Minibinder design against an ASCH domain protein

An arginine at the start of a target helix marks one end of this site, with a strand carrying lysines and another arginine nearby. The target is an ASCH domain-containing protein from Methanomicrobiales, and the binder is a 69-residue minibinder. The complexes are computer models, and every binding outcome is a prediction drawn from them, not a measurement.

Target sequence: MVAEKKPVLLFTTYKFRSGTNLSVRRGIRWASRLDTGDTIMVQPREGGEQQKALVTGLKVKRFRDIREQELSVEHDPQCHTWNGLFSTMKKLFDDFDETEIVTMIFFTVEGD

Starting binder: MTPEEIAARMSYAELEERAESLTRQMYAVLDAAGGEPVPVLDGKQGRRMKTLAKRHDATVTEMERREAA

Modelled complex:
């Protein structure tokens, strides 16, 4: 069987919740490439074993418009607050600005 | 023409202008929503946002392709 290449989301903090997870990504590219219901792979940024995940939802908004209650399912506990998430984004992108478009990816990891 | 075919025909300067224009259009959609999320990229506004996102992705992807060549 020809293997189909699934999208791979890379994670610096490779830790997931039971049930719904959220990851917030800079820009719109993932909103172009993913649809609710897609199977994707999640993987540590440093490499290693991939796991299957199901995209259960997608939202697009300006970062500044994210409500803190939406972050309760963020996969990284440091990002359960707006300021924690913003700080994380600034570490990854030193020119990150709160008015930018972000894509909110909701997913469940297989086996959970 | 597909967004990818359109992008392939543009100069780099035109690609930059198109990416900026698409970004402004996406901001306008989000601002018209009044800070509410554009939900799950379905429905009328969701389909419009998806269309804009695909056009933007094609534009930036072509820019990246030319820079890597």
């Amino acid at each position: 069987m020809v293997a189909e290449k699934k999208p791979v989301l890379l994670f610096t903090t490779y830790k997931f919740r039971s049930g719904t997870n959220l990851s917030v990504r800079r820009g719109i590219r993932w909103a172009s490439r993913l649809d609710t219901g897609d199977t994707i792979m999640v993987q540590p940024r440093e490499g290693g074993e991939q796991q299957k995940a199901l995209v259960t939802g997608l939202k697009v908004k300006r970062f500044r418009d994210i409500r803190e209650q939406e972050l309760s399912v963020e996969h990284d506990p440091q990002c359960h607050t707006w300021n924690g998430l913003f700080s994380t984004m600034k570490k990854l992108f030193d020119d990150f600005d709160e008015t930018e478009i972000v894509t909110m990816i909701f997913f469940t990891v297989e086996g959970d | 023409m597909t967004p990818e075919e359109i992008a392939a025909r543009m100069s780099y300067a035109e690609l930059e202008e198109r990416a900026e224009s698409l970004t402004r259009q996406m901001y306008a959609v989000l601002d018209a929503a009044g800070g509410e999320p554009v939900p799950v990229l379905d429905g009328k506004q969701g389909r419009r946002m998806k269309t804009l996102a695909k056009r933007h992705d094609a534009t930036v992807t072509e820019m990246e392709r030319r820079e890597a060549a």

The binder's second helix lies against target I28, V60, K61, R62 and I101. The following loop runs beside the target strand at L58 to K61, and the third helix covers target I28 to D35, including the marker arginine, R29. All swaps are in the binder. Each variant is made from and compared with the reference, the best design so far.

With L30→N + L41→F + H56→F, the modelled complex seems far more loosely bound. Binder L30 rests on target V60, K61 and I101, whereas the smaller, polar asparagine only grazes the area. The phenylalanines find contacts, F41 with target D35 and L58 and F56 with I28 and R29, but these apparently cannot replace the lost nonpolar packing.

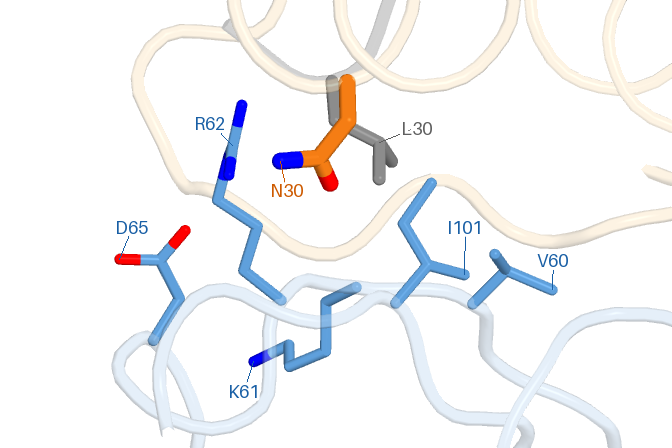
L30→N beside target V60, K61, R62, D65 and I101, with the old side chain gray, the new one orange and target residues blue. The close-ups each come from a single predicted structure, whose polar contacts are dashed; only those that persist from model to model count as bonds in the text.

Introducing Y27→F + L41→P + V60→L is predicted to leave binding about the same. Phenylalanine lies on target R62 and I101 as tyrosine does, so the ring seems sufficient here. Proline gives up binder L41's contact with target A31, and binder position 60 only brushes target R29 either way. The reference stays.

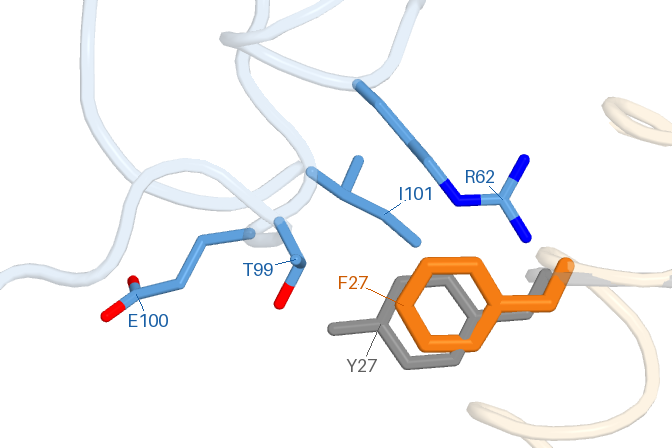
Y27→F with target R62, T99, E100 and I101.

The P37→V + V60→L variant is expected to associate more readily and becomes the reference. Binder P37 leans on target K59 and K61, while valine, which has the backbone NH that proline lacks, makes a main-chain hydrogen bond with target V60. Binder L60 now packs against target R29, binder E36 forms a salt bridge with target K59, and binder Y27 hydrogen-bonds to the target's T99 backbone. Strand pairing is a plausible cause, though neither swap is tested alone.

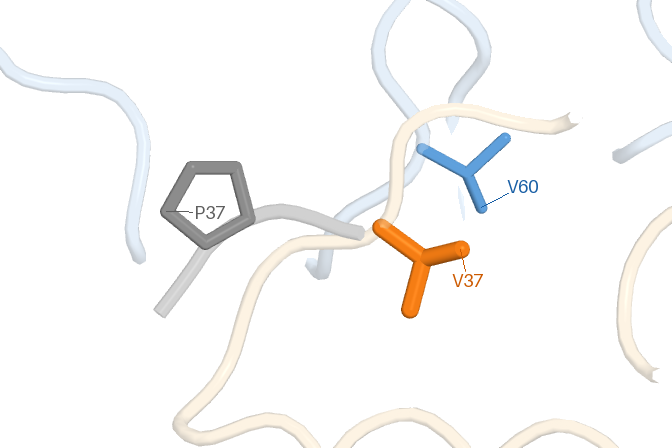
P37→V near target V60, with the old binder laid onto the new pose.

The D31→Q + V37→M variant is predicted to lose much of its affinity. Methionine keeps the backbone bond to target V60, but neutral glutamine cannot reproduce binder D31's salt bridge with target R62. Binder L30 and M49 also lose touch with target V60, so both charge pairing and packing may suffer.

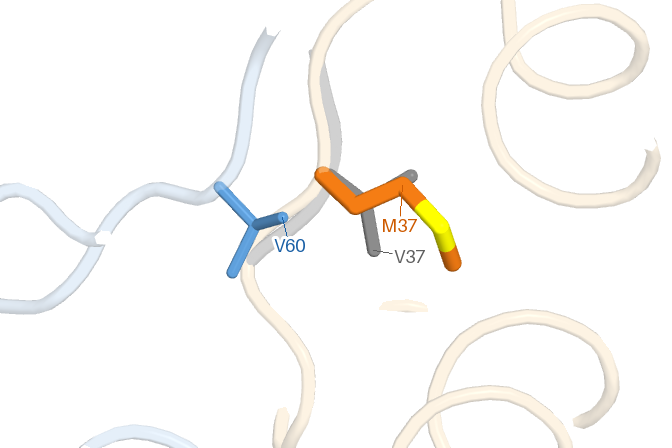
V37→M beside target V60.

With A53→V + D57→Q + E64→W, the predicted complex seems much looser. Binder D57 and E64 neutralize target R29, and D57 also pairs with R33 and hydrogen-bonds to S32. Glutamine retains only packing and tryptophan finds no steady partner, probably a poor trade beside arginines. V53 touches the same target residues as alanine: I28, A31 and S32.

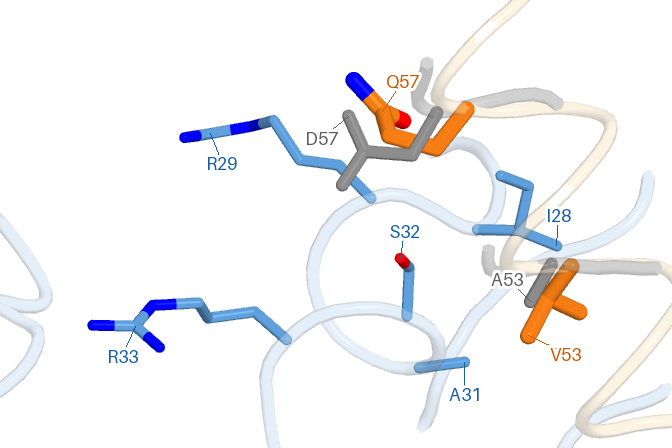
D57→Q and A53→V with target I28, R29, A31, S32 and R33.

Introducing Y27→V + D31→V + G35→R is expected to lower binding sharply, and the model cannot place the binder with confidence. The swaps remove the ring and the acid that engage target R62 and add a positive charge near it. Any of these could be responsible.

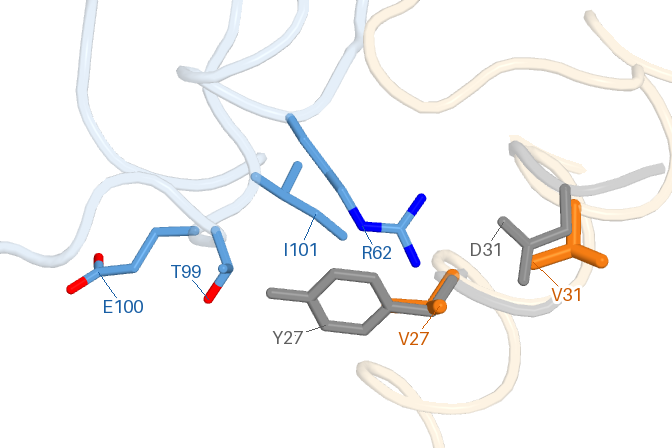
Y27→V and D31→V near target R62, T99, E100 and I101, with the variant laid onto the earlier design's pose.

The V37→A + P39→V + M49→Y variant is predicted to associate far less readily, and the binder shifts. Position 37 loses its backbone bond to target V60, and V39 keeps only L58 of proline's target partners A31, L58 and V60. Tyrosine abandons binder M49's packing on target I28 and V60, perhaps because a rigid ring fits less well than a flexible chain.

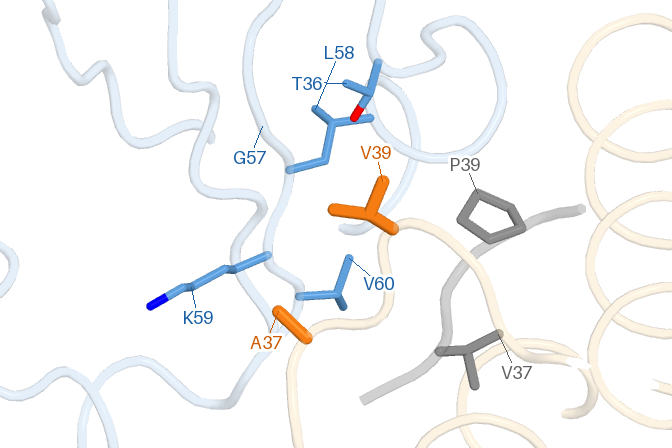
P39→V and V37→A with target T36, G57, L58, K59 and V60, the old binder laid onto the new pose.

The P39→V + L41→P + R66→Q variant is predicted to gain affinity and becomes the reference. This time V39 both packs on target L58 and hydrogen-bonds with its backbone, and binder V38 settles against target K59. Positions 41 and 66 have no steady target contact before or after. Longer strand pairing is the likely explanation, although the previous variant shows that V39 does not guarantee it.

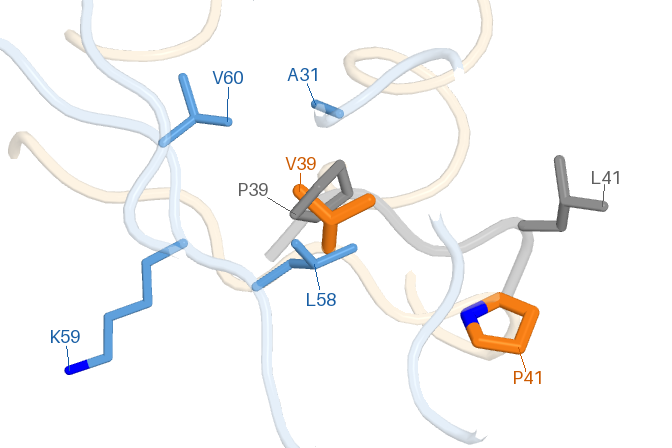
P39→V and L41→P with target A31, L58, K59 and V60.

With E36→Q + V37→W + T61→E, the modelled complex seems far more loosely bound. Glutamine trades binder E36's salt bridges to target K59 and K61 for a hydrogen bond to K61. Tryptophan keeps the backbone bond and reaches target A31 and V60, but binder M49 loses V60, which suggests crowding. Binder E61, in place of threonine's hydrogen bond to target R29, pairs with R29 and R33 without rescuing the variant.

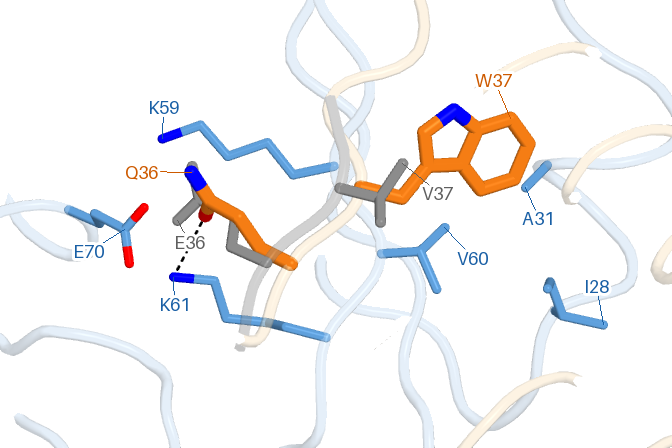
E36→Q and V37→W with target I28, A31, K59, V60, K61 and E70.

Introducing K50→V + A53→Y is predicted to lower binding greatly. Binder K50 hydrogen-bonds to the backbone of target A31 and L34 and pairs with D35, whereas valine can only rest on A31 and S32. Tyrosine moves from alanine's close fit over to target G27 and I28, and may be too large for the space.

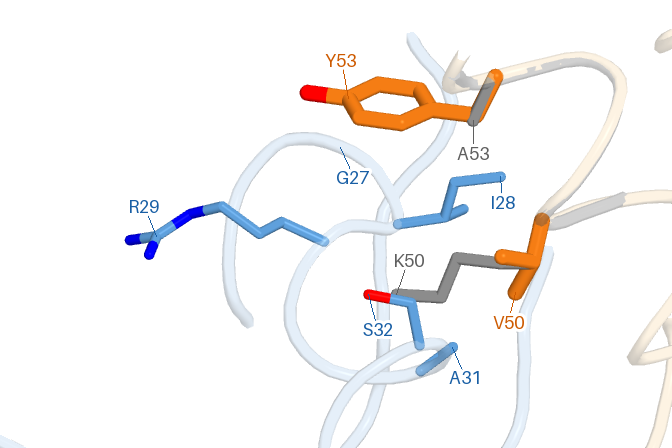
K50→V and A53→Y with target G27, I28, R29, A31 and S32, the old binder laid onto the new pose.

The E36→D + M49→W variant is expected to associate much less readily. The shorter acid still pairs with target K61 but no longer reaches K59. Tryptophan keeps target V60 and loses I28, while binder Y27 leaves target R62 and T99. Both reach and shape may matter.

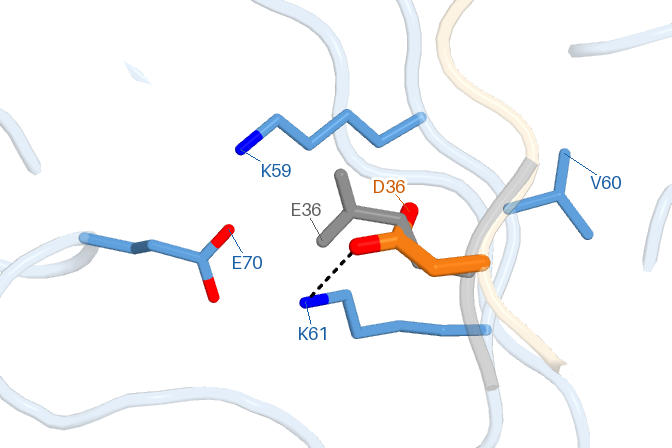
E36→D with target K59, V60, K61 and E70.

The V37→S + D57→W variant is predicted to lose a great deal of affinity. Serine hydrogen-bonds to target K61, and the backbone pairing with target V60 and L58 now falls to binder V38 and V40, a slip in register. Tryptophan covers target R29, S32 and R33 but has none of aspartate's salt bridges, another likely cost.

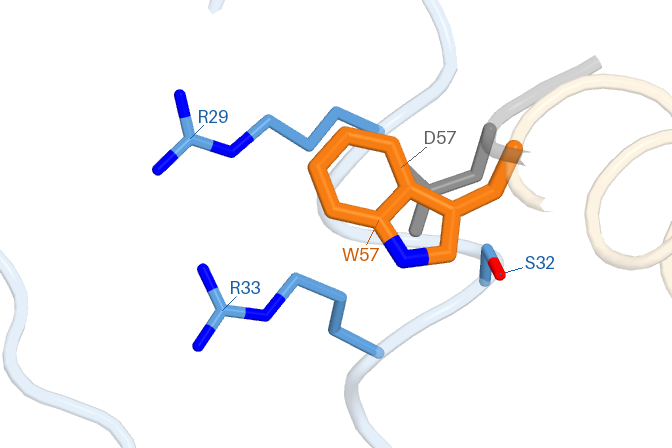
D57→W with target R29, S32 and R33.

With L30→Q + A53→Y, the predicted complex seems far looser, and no reliable pose emerges. A polar group replaces the leucine on target V60 and I101, and a large ring replaces the alanine against target I28, A31 and S32. Either could disrupt the fit.

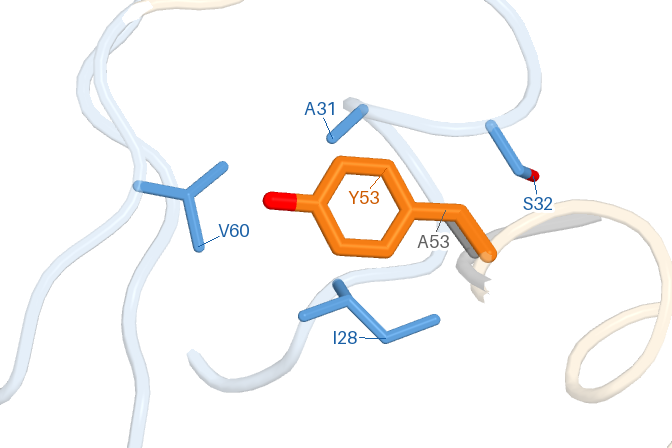
A53→Y with target I28, A31, S32 and V60.

Introducing V38→L + K50→H + E64→Y is expected to lower binding steeply. Leucine touches target K59 as valine does. Histidine keeps the bond to target A31 but misses L34 and D35, probably for want of lysine's length and charge, although binder R47 picks up D35. Tyrosine forfeits the salt bridge to target R29.

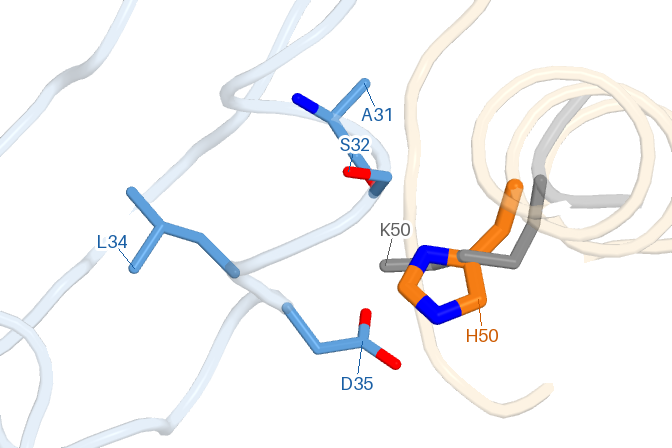
K50→H with target A31, S32, L34 and D35.

The Y27→N + D31→N + V37→L variant is predicted to associate far less readily. Both asparagines hydrogen-bond to target R62, apparently a poor substitute for ring packing and a salt bridge. Leucine preserves the backbone bond, but binder M49 loses target V60, as it does in the variants with methionine or tryptophan at 37.

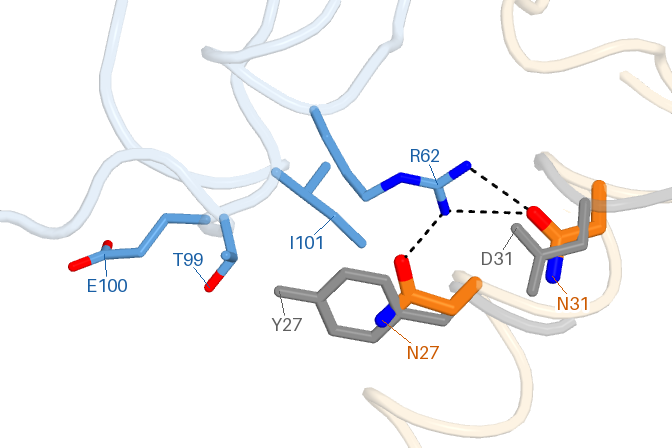
Y27→N and D31→N with target R62, T99, E100 and I101.

The M26→F + Y27→F + L30→Y variant is predicted to lose much of its affinity. F26 adds target V60 to methionine's contact with I28, and F27 keeps its packing but cannot bond to target T99. Y30 leaves target V60 and hydrogen-bonds to D65 and the R62 backbone, while binder D31 loses its salt bridge. Since F27 is tolerated in an earlier variant, the added bulk at 26 and 30 is the likelier problem.

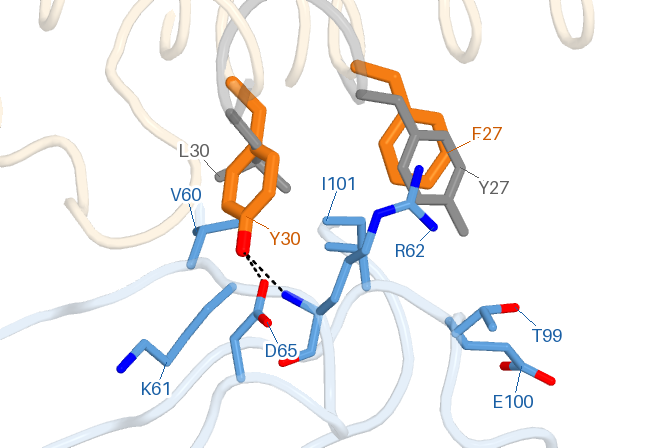
L30→Y and Y27→F with target V60, K61, R62, D65, T99, E100 and I101.

With R18→L + T59→V, the modelled complex seems about as tightly bound. Neither position has a steady target contact before or after, which fits the lack of effect. The reference stays.

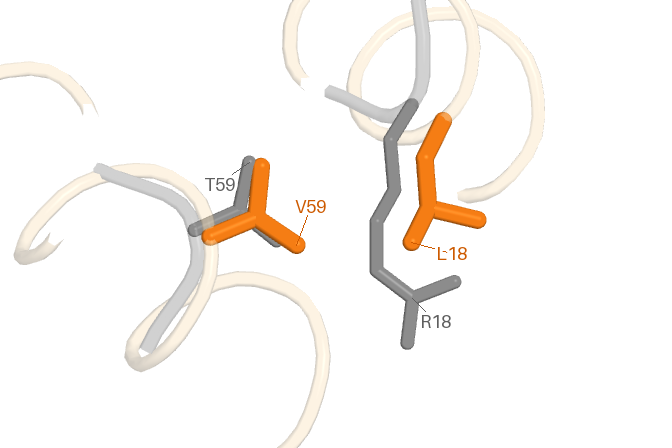
R18→L and T59→V, with no target residue close enough to draw.

Introducing L30→F + K50→R is predicted to lower binding greatly. Phenylalanine keeps leucine's partners and adds target R62, arginine keeps lysine's bonds, and binder D57 merely loses its packing on target S32. The contacts do not explain so large a drop.

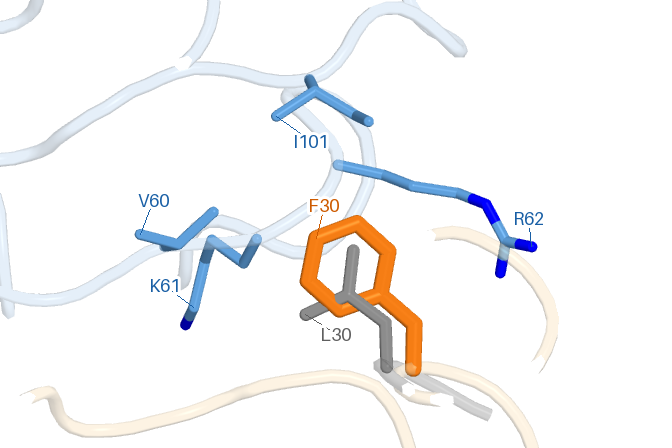
L30→F with target V60, K61, R62 and I101.

The V38→I + K54→F variant is expected to associate far less readily, and its placement is uncertain. Isoleucine only slightly enlarges the side chain on target K59, whereas phenylalanine cannot make binder K54's hydrogen bond to the target's S32 backbone. The latter looks more disruptive, but the two are not separated.

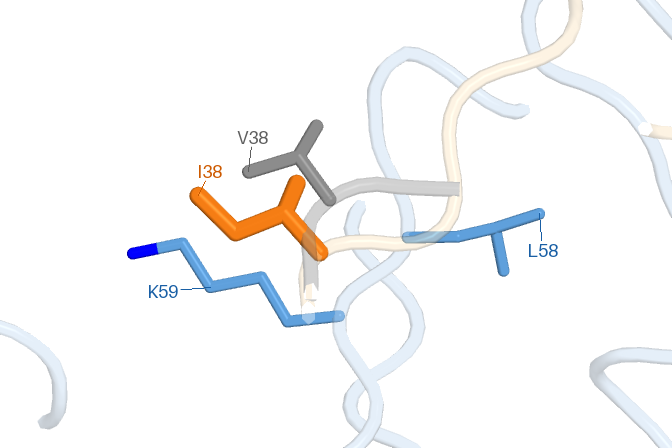
V38→I with target L58 and K59.

The best design carries P37→V + P39→V + L41→P + V60→L + R66→Q. It is predicted to bind far better than the start, with a confidently modelled interface.

Best binder: MTPEEIAARMSYAELEERAESLTRQMYAVLDAAGGEVVVVPDGKQGRRMKTLAKRHDATLTEMERQEAA

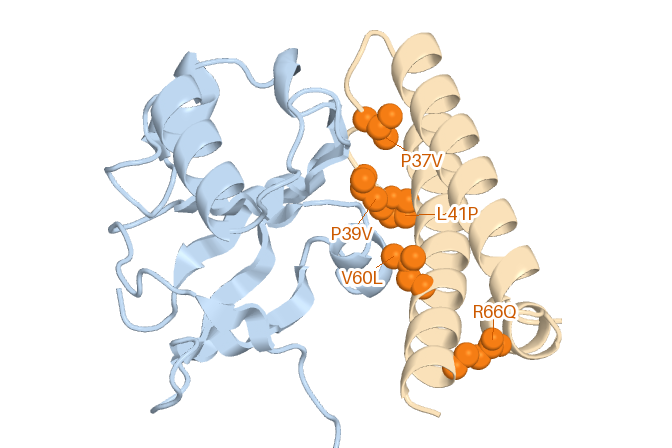
The whole final complex, target pale blue and binder pale orange, with side chains that differ from the start as orange spheres.

The predictions favor a binder loop that pairs backbone to backbone with target V60 and L58, using valines at 37 and 39. They favor nonpolar side chains of moderate size at binder 26, 30, 49 and 60, alanine at 53, and an aromatic ring at 27 over target R62 and I101. Charges should complement the target: binder D31 for R62, E36 for K59 and K61, and D57 and E64 for the R29 and R33 patch. Binder K50 serves target D35 and the nearby backbone, and K54 the backbone of S32.

The models disfavor variants that neutralize those charges, make position 30 polar, strip the ring from 27, or put large rings at 30, 49 or 53. Because the swaps always come in groups, these preferences are inferences from combinations.